# Editing an antibody Fv against the Yippee domain of F37A8.5

The target was the Yippee domain of Caenorhabditis elegans protein yippee-like F37A8.5: RCYSCIHCRANLAAHAELISKSFQGSQGKAYLFNAVVNVGCGPAEERVLLTGLHAVADIYCEICKTTLGWKYEHAFESSQKYKEGKFIIELAHMVKDN

The starting Fv, with heavy (HC) and light (LC) chains each numbered sequentially, was: VH: QVELVQSGAEVKKPGESLKISCKGSGYTFTKYDVGWVRQAPGKGLEWMGEIYAGYNNIEYSPSFQGQVTISADKSISTAYLQWSSLKASDTAMYYCAREGLPLDGLDYWGQGTLVTVSS VL: DIALTQPASVSGSPGQSITISCTGTSSNIGGTGEVSWYQQHPGKAPKLMIYEVSKRPSGVSNRFSGSKSGNTASLTISGLQAEDEADYYCSSFDTSLVADVFGGGTKLTVL

Folding the sequences together gives this model.
């Protein structure tokens, strides 16, 4: 039970690593994961998100290089610190393997 | 104006199948989850599962995994909850509700579908 | 059976404030789980009163407020009114179950 890259089917995250379903990216609904595999990160940038200022890095599939979402590098609001080091993958870029 | 309209009340016998519906309007159906919540008579709320129709992503509560089927037909903005073989213990009110994004909660609810299963 | 724990009932007089507690674990309220609160009048669908621990949807009175500390979330209703008499449910995402869970519900009586 995992989530895989929609393009190349590389394993990205275990179902047990899902920590929130209530996120949104530019492509729609997104999931927050505690840990991922086969995922590369771009450079961190500061962005103002709905929940405040964050430093985030775009993430991509290491195998096929398709864009996946982002990684939270830093959260400037204390209530948002639980996101640091966590990964967002948009549902547009993954499939659930049962 | 966001609205969720559910199919009408059902009276069934044990062993019968059933599929109930939840039609969303007033919003882009494929960009929000539709969740299903059970409430047995005189009891509390139980989260059953949800569907994100945009990518046909379905999540189940462990308590309901394998007990029901959640689906959607995005061409008519409708989510479904389905049993292959009803039990008397399935007697309950069933609500559909939209999970708002980024709003982490069920912000719009259907009127409920009462399902009565008796022998 | 891994429900969030709420008192079965609470009561208060018009104009008073009351607090309804919701106690979970480190896998939900005490961890990364956000908290929502729902009001349900008899024979009606639930209504979202609080999301993300402490935020109110548009159209919900500022008499309703939410908070959490450790494993416990609280819904506070100030200036109690007769129409506040209802059942109240908390909810959070549980990372061990990978599922949303509800509390058992609290009946609020306005005396």

All structures, and all verdicts on whether an edit helped, hurt or left binding alone, were computed rather than measured.

## Step 1: HC L103→F, HC D104→Y and LC T32→Y

Together, these edits outperformed the starting Fv in silico and became the working design. In CDR-H3, HC L103 had made no consistent contact, whereas phenylalanine lay against target S22 and F23. Its neighbour went the other way: HC D104 had touched target S22, but the tyrosine found no lasting partner. In CDR-L1, LC Y32 kept the threonine's contact with target Y82 and also reached I19. The larger rings probably covered more surface, though this step could not apportion the credit.

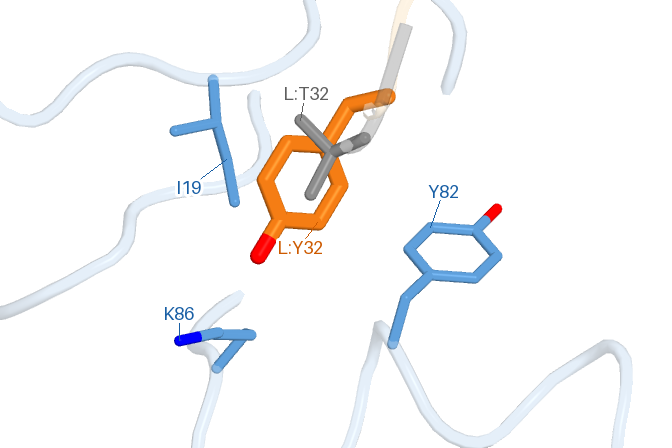
LC T32→Y, with the old side chain in gray, the new one in orange, and target I19, Y82 and K86 in blue. Throughout, dashed lines are the polar contacts of just the one model drawn; the description keeps to bonds found in a majority of the models.

## Step 2: LC Y32→T

Restoring the threonine was expected to reduce affinity, so the tyrosine stayed. Without the ring, LC position 32 lost its hold on target I19 and Y82. New contacts from HC E99 and HC L101 evidently did not compensate, suggesting that the tyrosine's reach mattered in its own right.

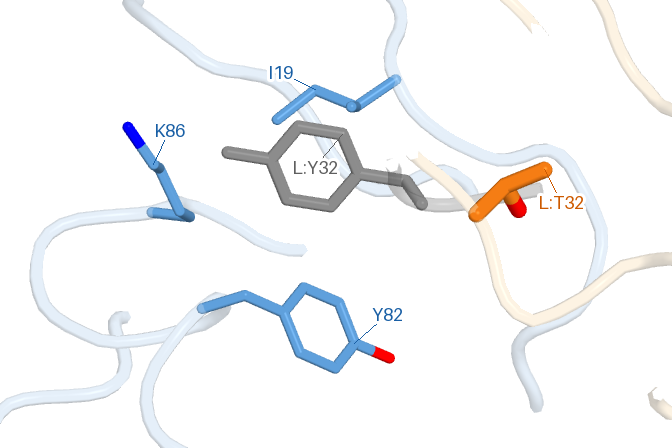
LC Y32→T beside target I19, Y82 and K86.

## Step 3: HC D33→S

This CDR-H1 edit outperformed the working design in silico and was kept. The aspartate had formed a salt bridge with target K29. Serine hydrogen-bonded to that lysine instead, while HC E99 gained a salt bridge to it and a hydrogen bond to target S22. With other acids available nearby, a small neutral residue may have let the lysine settle among better-placed partners.

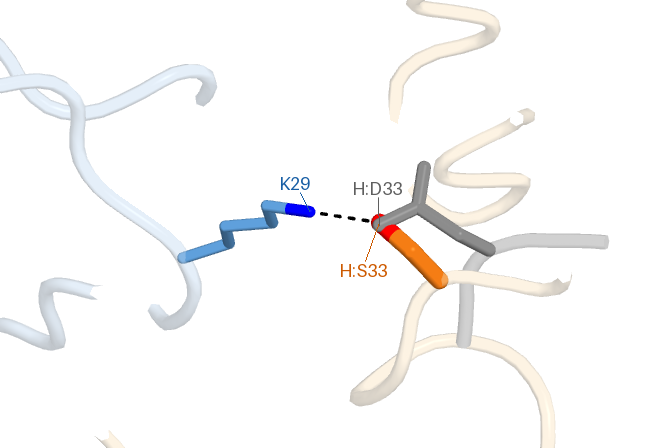
HC D33→S next to target K29.

## Step 4: HC P102→Y

Predicted affinity was essentially unchanged by this CDR-H3 edit, and proline remained. The tyrosine exchanged proline's contact with target L50 for packing and a hydrogen bond at Q24. LC E34 gained a hydrogen bond to target S22, but HC E99 lost its own, and HC E50 and HC Y52 lost polar links to target K29. Gains and losses apparently cancelled.

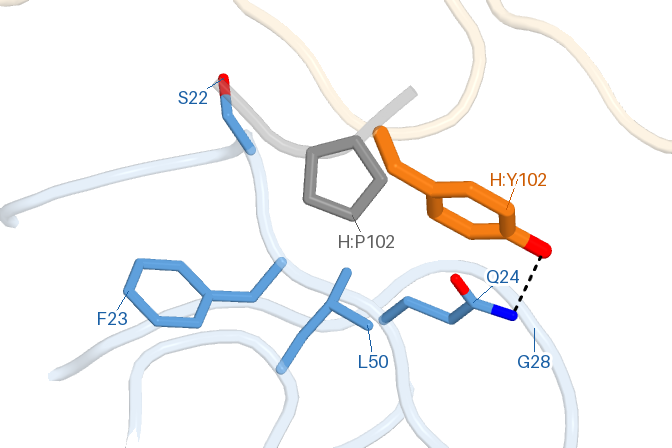
HC P102→Y with target S22, F23, Q24, G28 and L50.

## Step 5: HC E59→F

Phenylalanine at this CDR-H2 position underperformed severely in silico and was discarded. The glutamate had hydrogen-bonded to target Y3, H15 and Y31 and formed a salt bridge with K96. A phenyl ring can supply neither kind of bond, which was the likely problem, although the variant could not be placed reliably on the target.

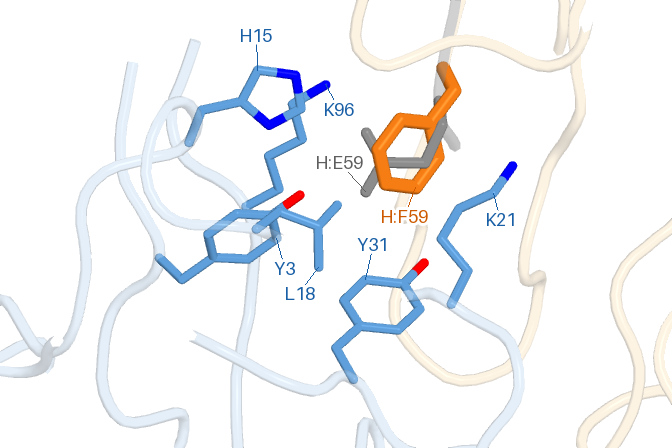
HC E59→F among target Y3, H15, L18, K21, Y31 and K96.

## Step 6: HC Y52→W, HC F103→Y and LC D100→Y

This combination was expected to reduce affinity sharply and was dropped. Beforehand, HC Y52 had rested against target K29 and L91, HC F103 against target F23, and LC D100 in CDR-L3 had paired with the charge of target K21. No trustworthy complex emerged afterwards. Added bulk and the missing acid were both plausible causes, but could not be separated.

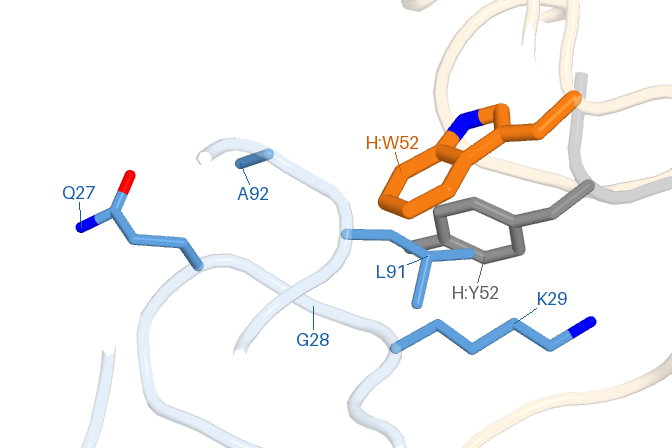
HC Y52→W near target Q27, G28, K29, L91 and A92.

## Step 7: LC Y32→W and LC D100→E

The pair underperformed in silico, leaving the working design as it was. Tryptophan retained target I19 and Y82 and added K86, while glutamate preserved the salt bridge to K21. However, HC E99 lost its hydrogen bond to target S22, and HC F103 came away from target F23. Either larger side chain might have nudged CDR-H3 out of position.

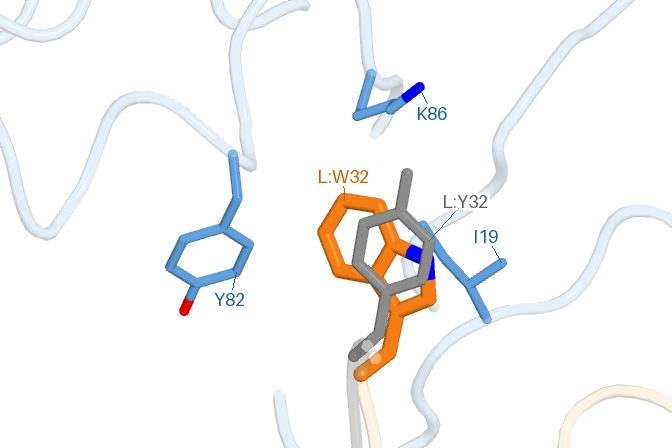
LC Y32→W alongside target I19, Y82 and K86.

## Step 8: HC E50→N

A large reduction in affinity was expected from this CDR-H2 edit, which was rejected. The glutamate had formed salt bridges with target K21 and K29, whereas the shorter, neutral asparagine only grazed K21. HC E99 picked up that lysine, but hydrogen bonds from HC S33, HC Y52 and HC N57 disappeared. A negative charge between the lysines seemed to organize the surrounding interface.

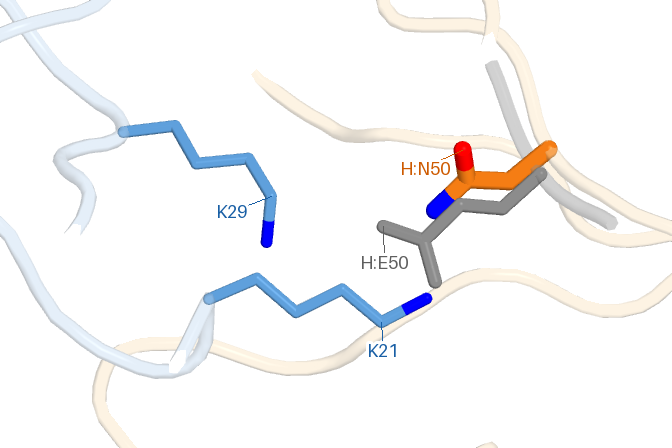
HC E50→N with target K21 and K29.

## Step 9: HC Y52→N

Asparagine here in CDR-H2 probably underperformed in silico, so tyrosine was retained. The tyrosine had leaned on target K29 and L91 and hydrogen-bonded to the K29 backbone. Asparagine scarcely reached that lysine, which also lost its bonds to HC S33 and HC E50. The ring may have helped hold the flexible lysine in place.

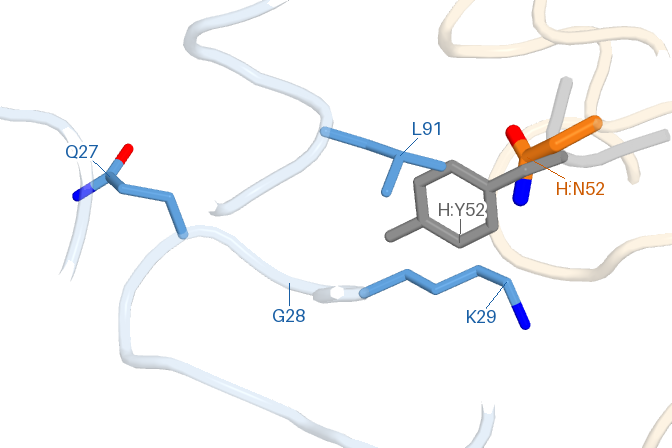
HC Y52→N beside target Q27, G28, K29 and L91.

## Step 10: LC G33→E and LC V35→L

These CDR-L1 edits were expected to enhance affinity, and both entered the working design. Where glycine had offered no regular contact, LC E33 met target S79 and Y82. LC position 35 stayed off the target with either side chain. Elsewhere, HC E59 closed onto target K21, and HC L101 onto target S22 and K29. The gain could have come from the glutamate's reach, a loop adjustment around the leucine, or both.

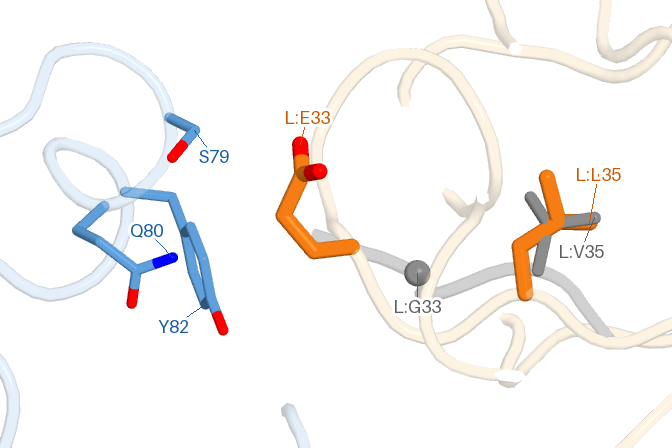
LC G33→E and LC V35→L near target S79, Q80 and Y82, with the old binder superimposed on the new pose.

## Step 11: HC Y32→H

The histidine variant roughly matched the working design in silico and was not adopted. Neither residue at this CDR-H1 position engaged the target consistently, which fitted the neutral result. HC Y55 gained a hydrogen bond to the target Q27 backbone, while HC L101 lost touch with target Q24.

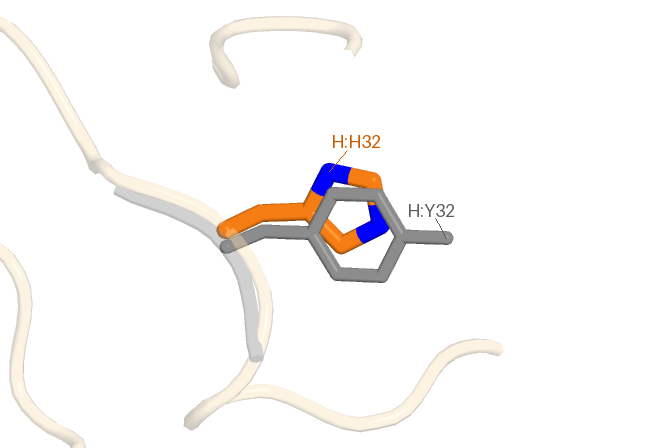
HC Y32→H, with no target residue close enough to draw.

## Step 12: HC S33→D

Bringing aspartate back underperformed by a wide margin in silico, and serine stayed. A salt bridge to target K29 replaced serine's hydrogen bond, but HC E50 lost its bridge to the same lysine and HC Y52 lost its bond to the backbone there. As in step 3, an acid at this position appeared to compete with its neighbours, so an attractive salt bridge could cost more than it returned.

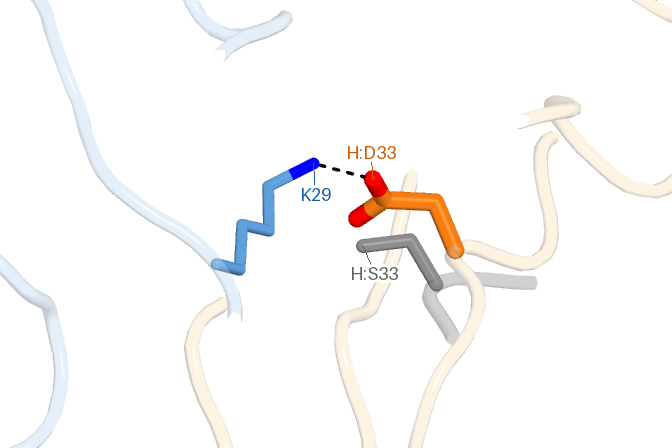
HC S33→D next to target K29.

## Step 13: HC N57→L, HC L101→S and LC G31→I

Reduced affinity was expected for this set, and none of it was carried forward. In CDR-H2, HC L57 replaced a hydrogen bond to target Y31 with nonpolar contacts on Y3 and Y31, while keeping L91. In CDR-H3, HC L101 had stretched across target S22, Q24 and K29, but serine only hydrogen-bonded to Q24. LC I31 in CDR-L1 lost glycine's faint contact with target Y82. Target K29 also lost its bonds to HC S33 and HC E50, so disruption around it was a possible cause.

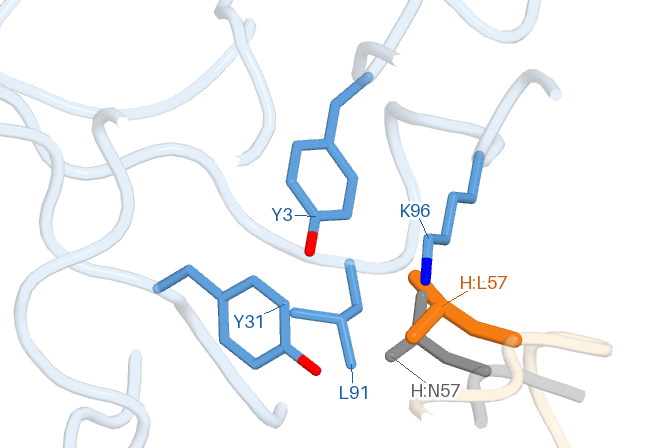
HC N57→L among target Y3, Y31, L91 and K96.

## Step 14: HC P102→Q

Glutamine underperformed proline in silico and was set aside. It settled against target Q24, where proline had only brushed S22 and Q24, yet HC E99 lost its bonds to target S22 and K29. Proline may have favored a useful loop shape, although the tolerated tyrosine in step 4 suggested it was not indispensable.

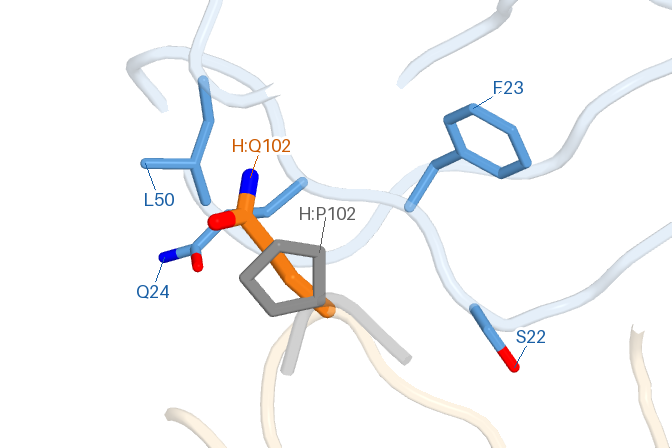
HC P102→Q with target S22, F23, Q24 and L50.

## Step 15: HC F103→W

Enlarging this ring was expected to reduce affinity, so phenylalanine remained. Tryptophan preserved the main-chain hydrogen bond with target S22 and the packing on S22 and F23, and also reached T51. Apart from HC L101 slipping off target Q24, the contacts offered little explanation.

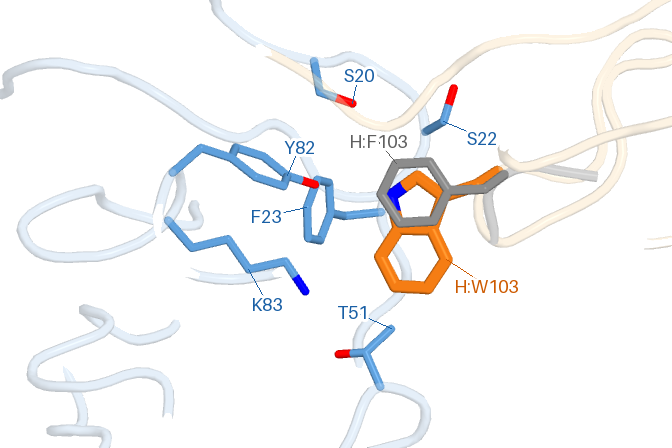
HC F103→W amid target S20, S22, F23, T51, Y82 and K83.

## Step 16: HC G54→E

This CDR-H2 edit slightly outperformed the working design in silico and was kept. Neither glycine nor glutamate had a persistent target partner, and nothing else shifted, so the contacts did not explain the small gain.

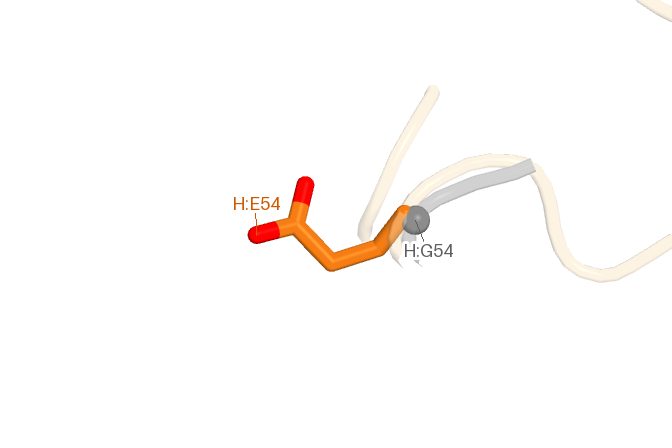
HC G54→E, with no target residue within drawing range.

## Step 17: HC N57→I, HC F103→S and LC T95→M

The combined variant underperformed heavily in silico and was rejected. HC I57 touched target Y31 and L91 without asparagine's hydrogen bond. HC S103 still bonded to the target S22 backbone but no longer reached F23, while LC M95 in CDR-L3 kept threonine's contact with target I19. LC Y32 gained hydrogen bonds to the target backbone, but HC E99 lost its salt bridge to target K29. A loosened CDR-H3 was plausible, though no edit was isolated.

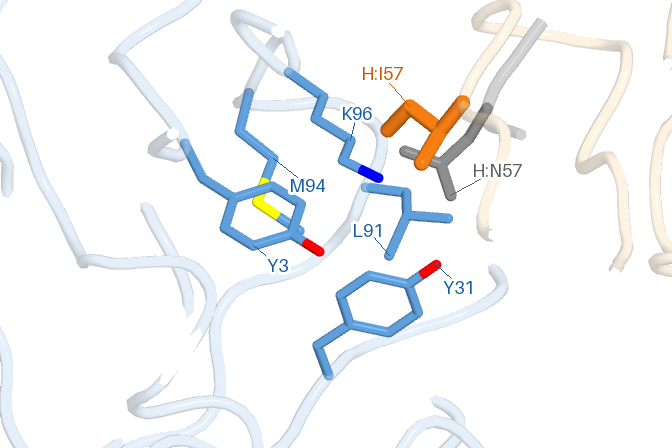
HC N57→I near target Y3, Y31, L91, M94 and K96.

## Step 18: HC I58→Y, HC E59→Q and LC E34→S

Affinity was expected to fall steeply with these edits, and all were dropped. The HC I58 backbone had hydrogen-bonded to target K96, HC E59 had linked target Y3, H15, Y31 and K96, and LC E34 in CDR-L1 had bonded to target S20 and S22. The variant gave no dependable binding arrangement. Losing the charge at HC position 59 would fit step 5, but the other edits could also have been responsible.

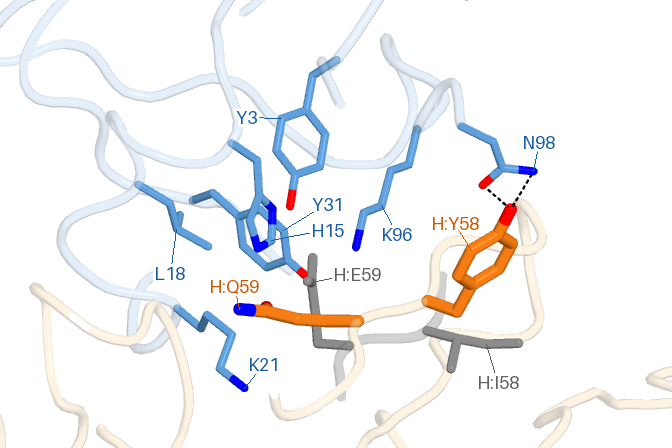
HC E59→Q and HC I58→Y with target Y3, H15, L18, K21, Y31, K96 and N98.

## Step 19: HC N57→L

On its own, leucine performed about as well as asparagine in silico, and the working design stood. It lay against target Y31 and L91, giving up the hydrogen bond to Y31, while HC Y52 lost its bond to the target K29 backbone. Nonpolar packing apparently compensated. The decline in step 13 therefore probably came from the other edits or from the combination.

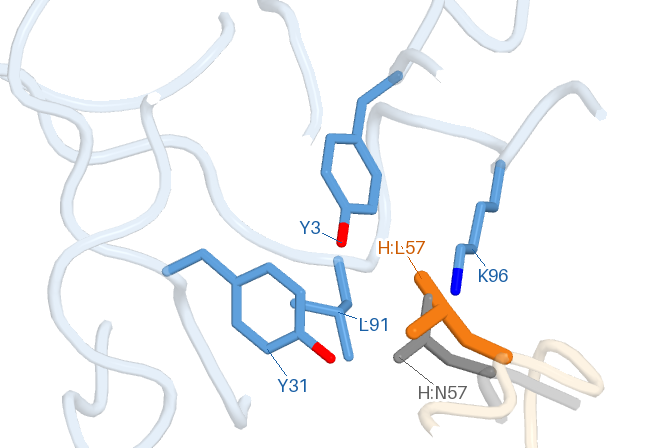
HC N57→L beside target Y3, Y31, L91 and K96.

## The final design and what this target wants

The best design carried HC D33→S, HC G54→E, HC L103→F, HC D104→Y, LC T32→Y, LC G33→E and LC V35→L, and it far outperformed the starting Fv in silico.

Its sequence was: VH: QVELVQSGAEVKKPGESLKISCKGSGYTFTKYSVGWVRQAPGKGLEWMGEIYAEYNNIEYSPSFQGQVTISADKSISTAYLQWSSLKASDTAMYYCAREGLPFYGLDYWGQGTLVTVSS VL: DIALTQPASVSGSPGQSITISCTGTSSNIGGYEELSWYQQHPGKAPKLMIYEVSKRPSGVSNRFSGSKSGNTASLTISGLQAEDEADYYCSSFDTSLVADVFGGGTKLTVL

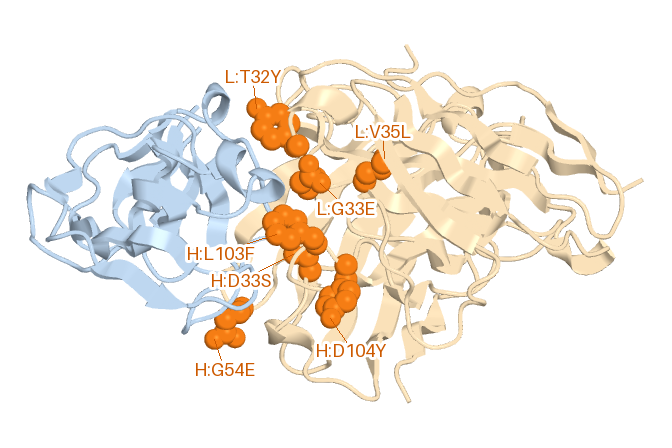
The whole final complex, with the target in pale blue, the binder in pale orange and side chains that differ from the start as orange spheres.

Above all, the predictions favored well-placed acids. HC E50 bridged target K21 and K29, and HC E59 joined target K96 to the polar groups of Y3, H15 and Y31. Replacing either one alone was very costly in silico. HC E99 and LC D100 supplied further salt bridges, while HC position 33 did better with a small, neutral serine than with another acid.

Around those charges, the predictions favored aromatics of moderate size: LC Y32 against target Y82, HC F103 against target S22 and F23, and probably HC Y52 along target K29 and L91. HC L101, LC E34 and LC F93 also lined the modelled interface, though none was edited alone. HC position 57 accepted either asparagine or leucine.

The predictions argued against removing the key glutamates, crowding target K29 with an aspartate at HC position 33, shrinking LC Y32, or installing glutamine at HC position 102 or tryptophan at HC position 103. A new contact at the edited site often came with losses elsewhere, so the better guide was whether the network around target K21, S22 and K29 survived.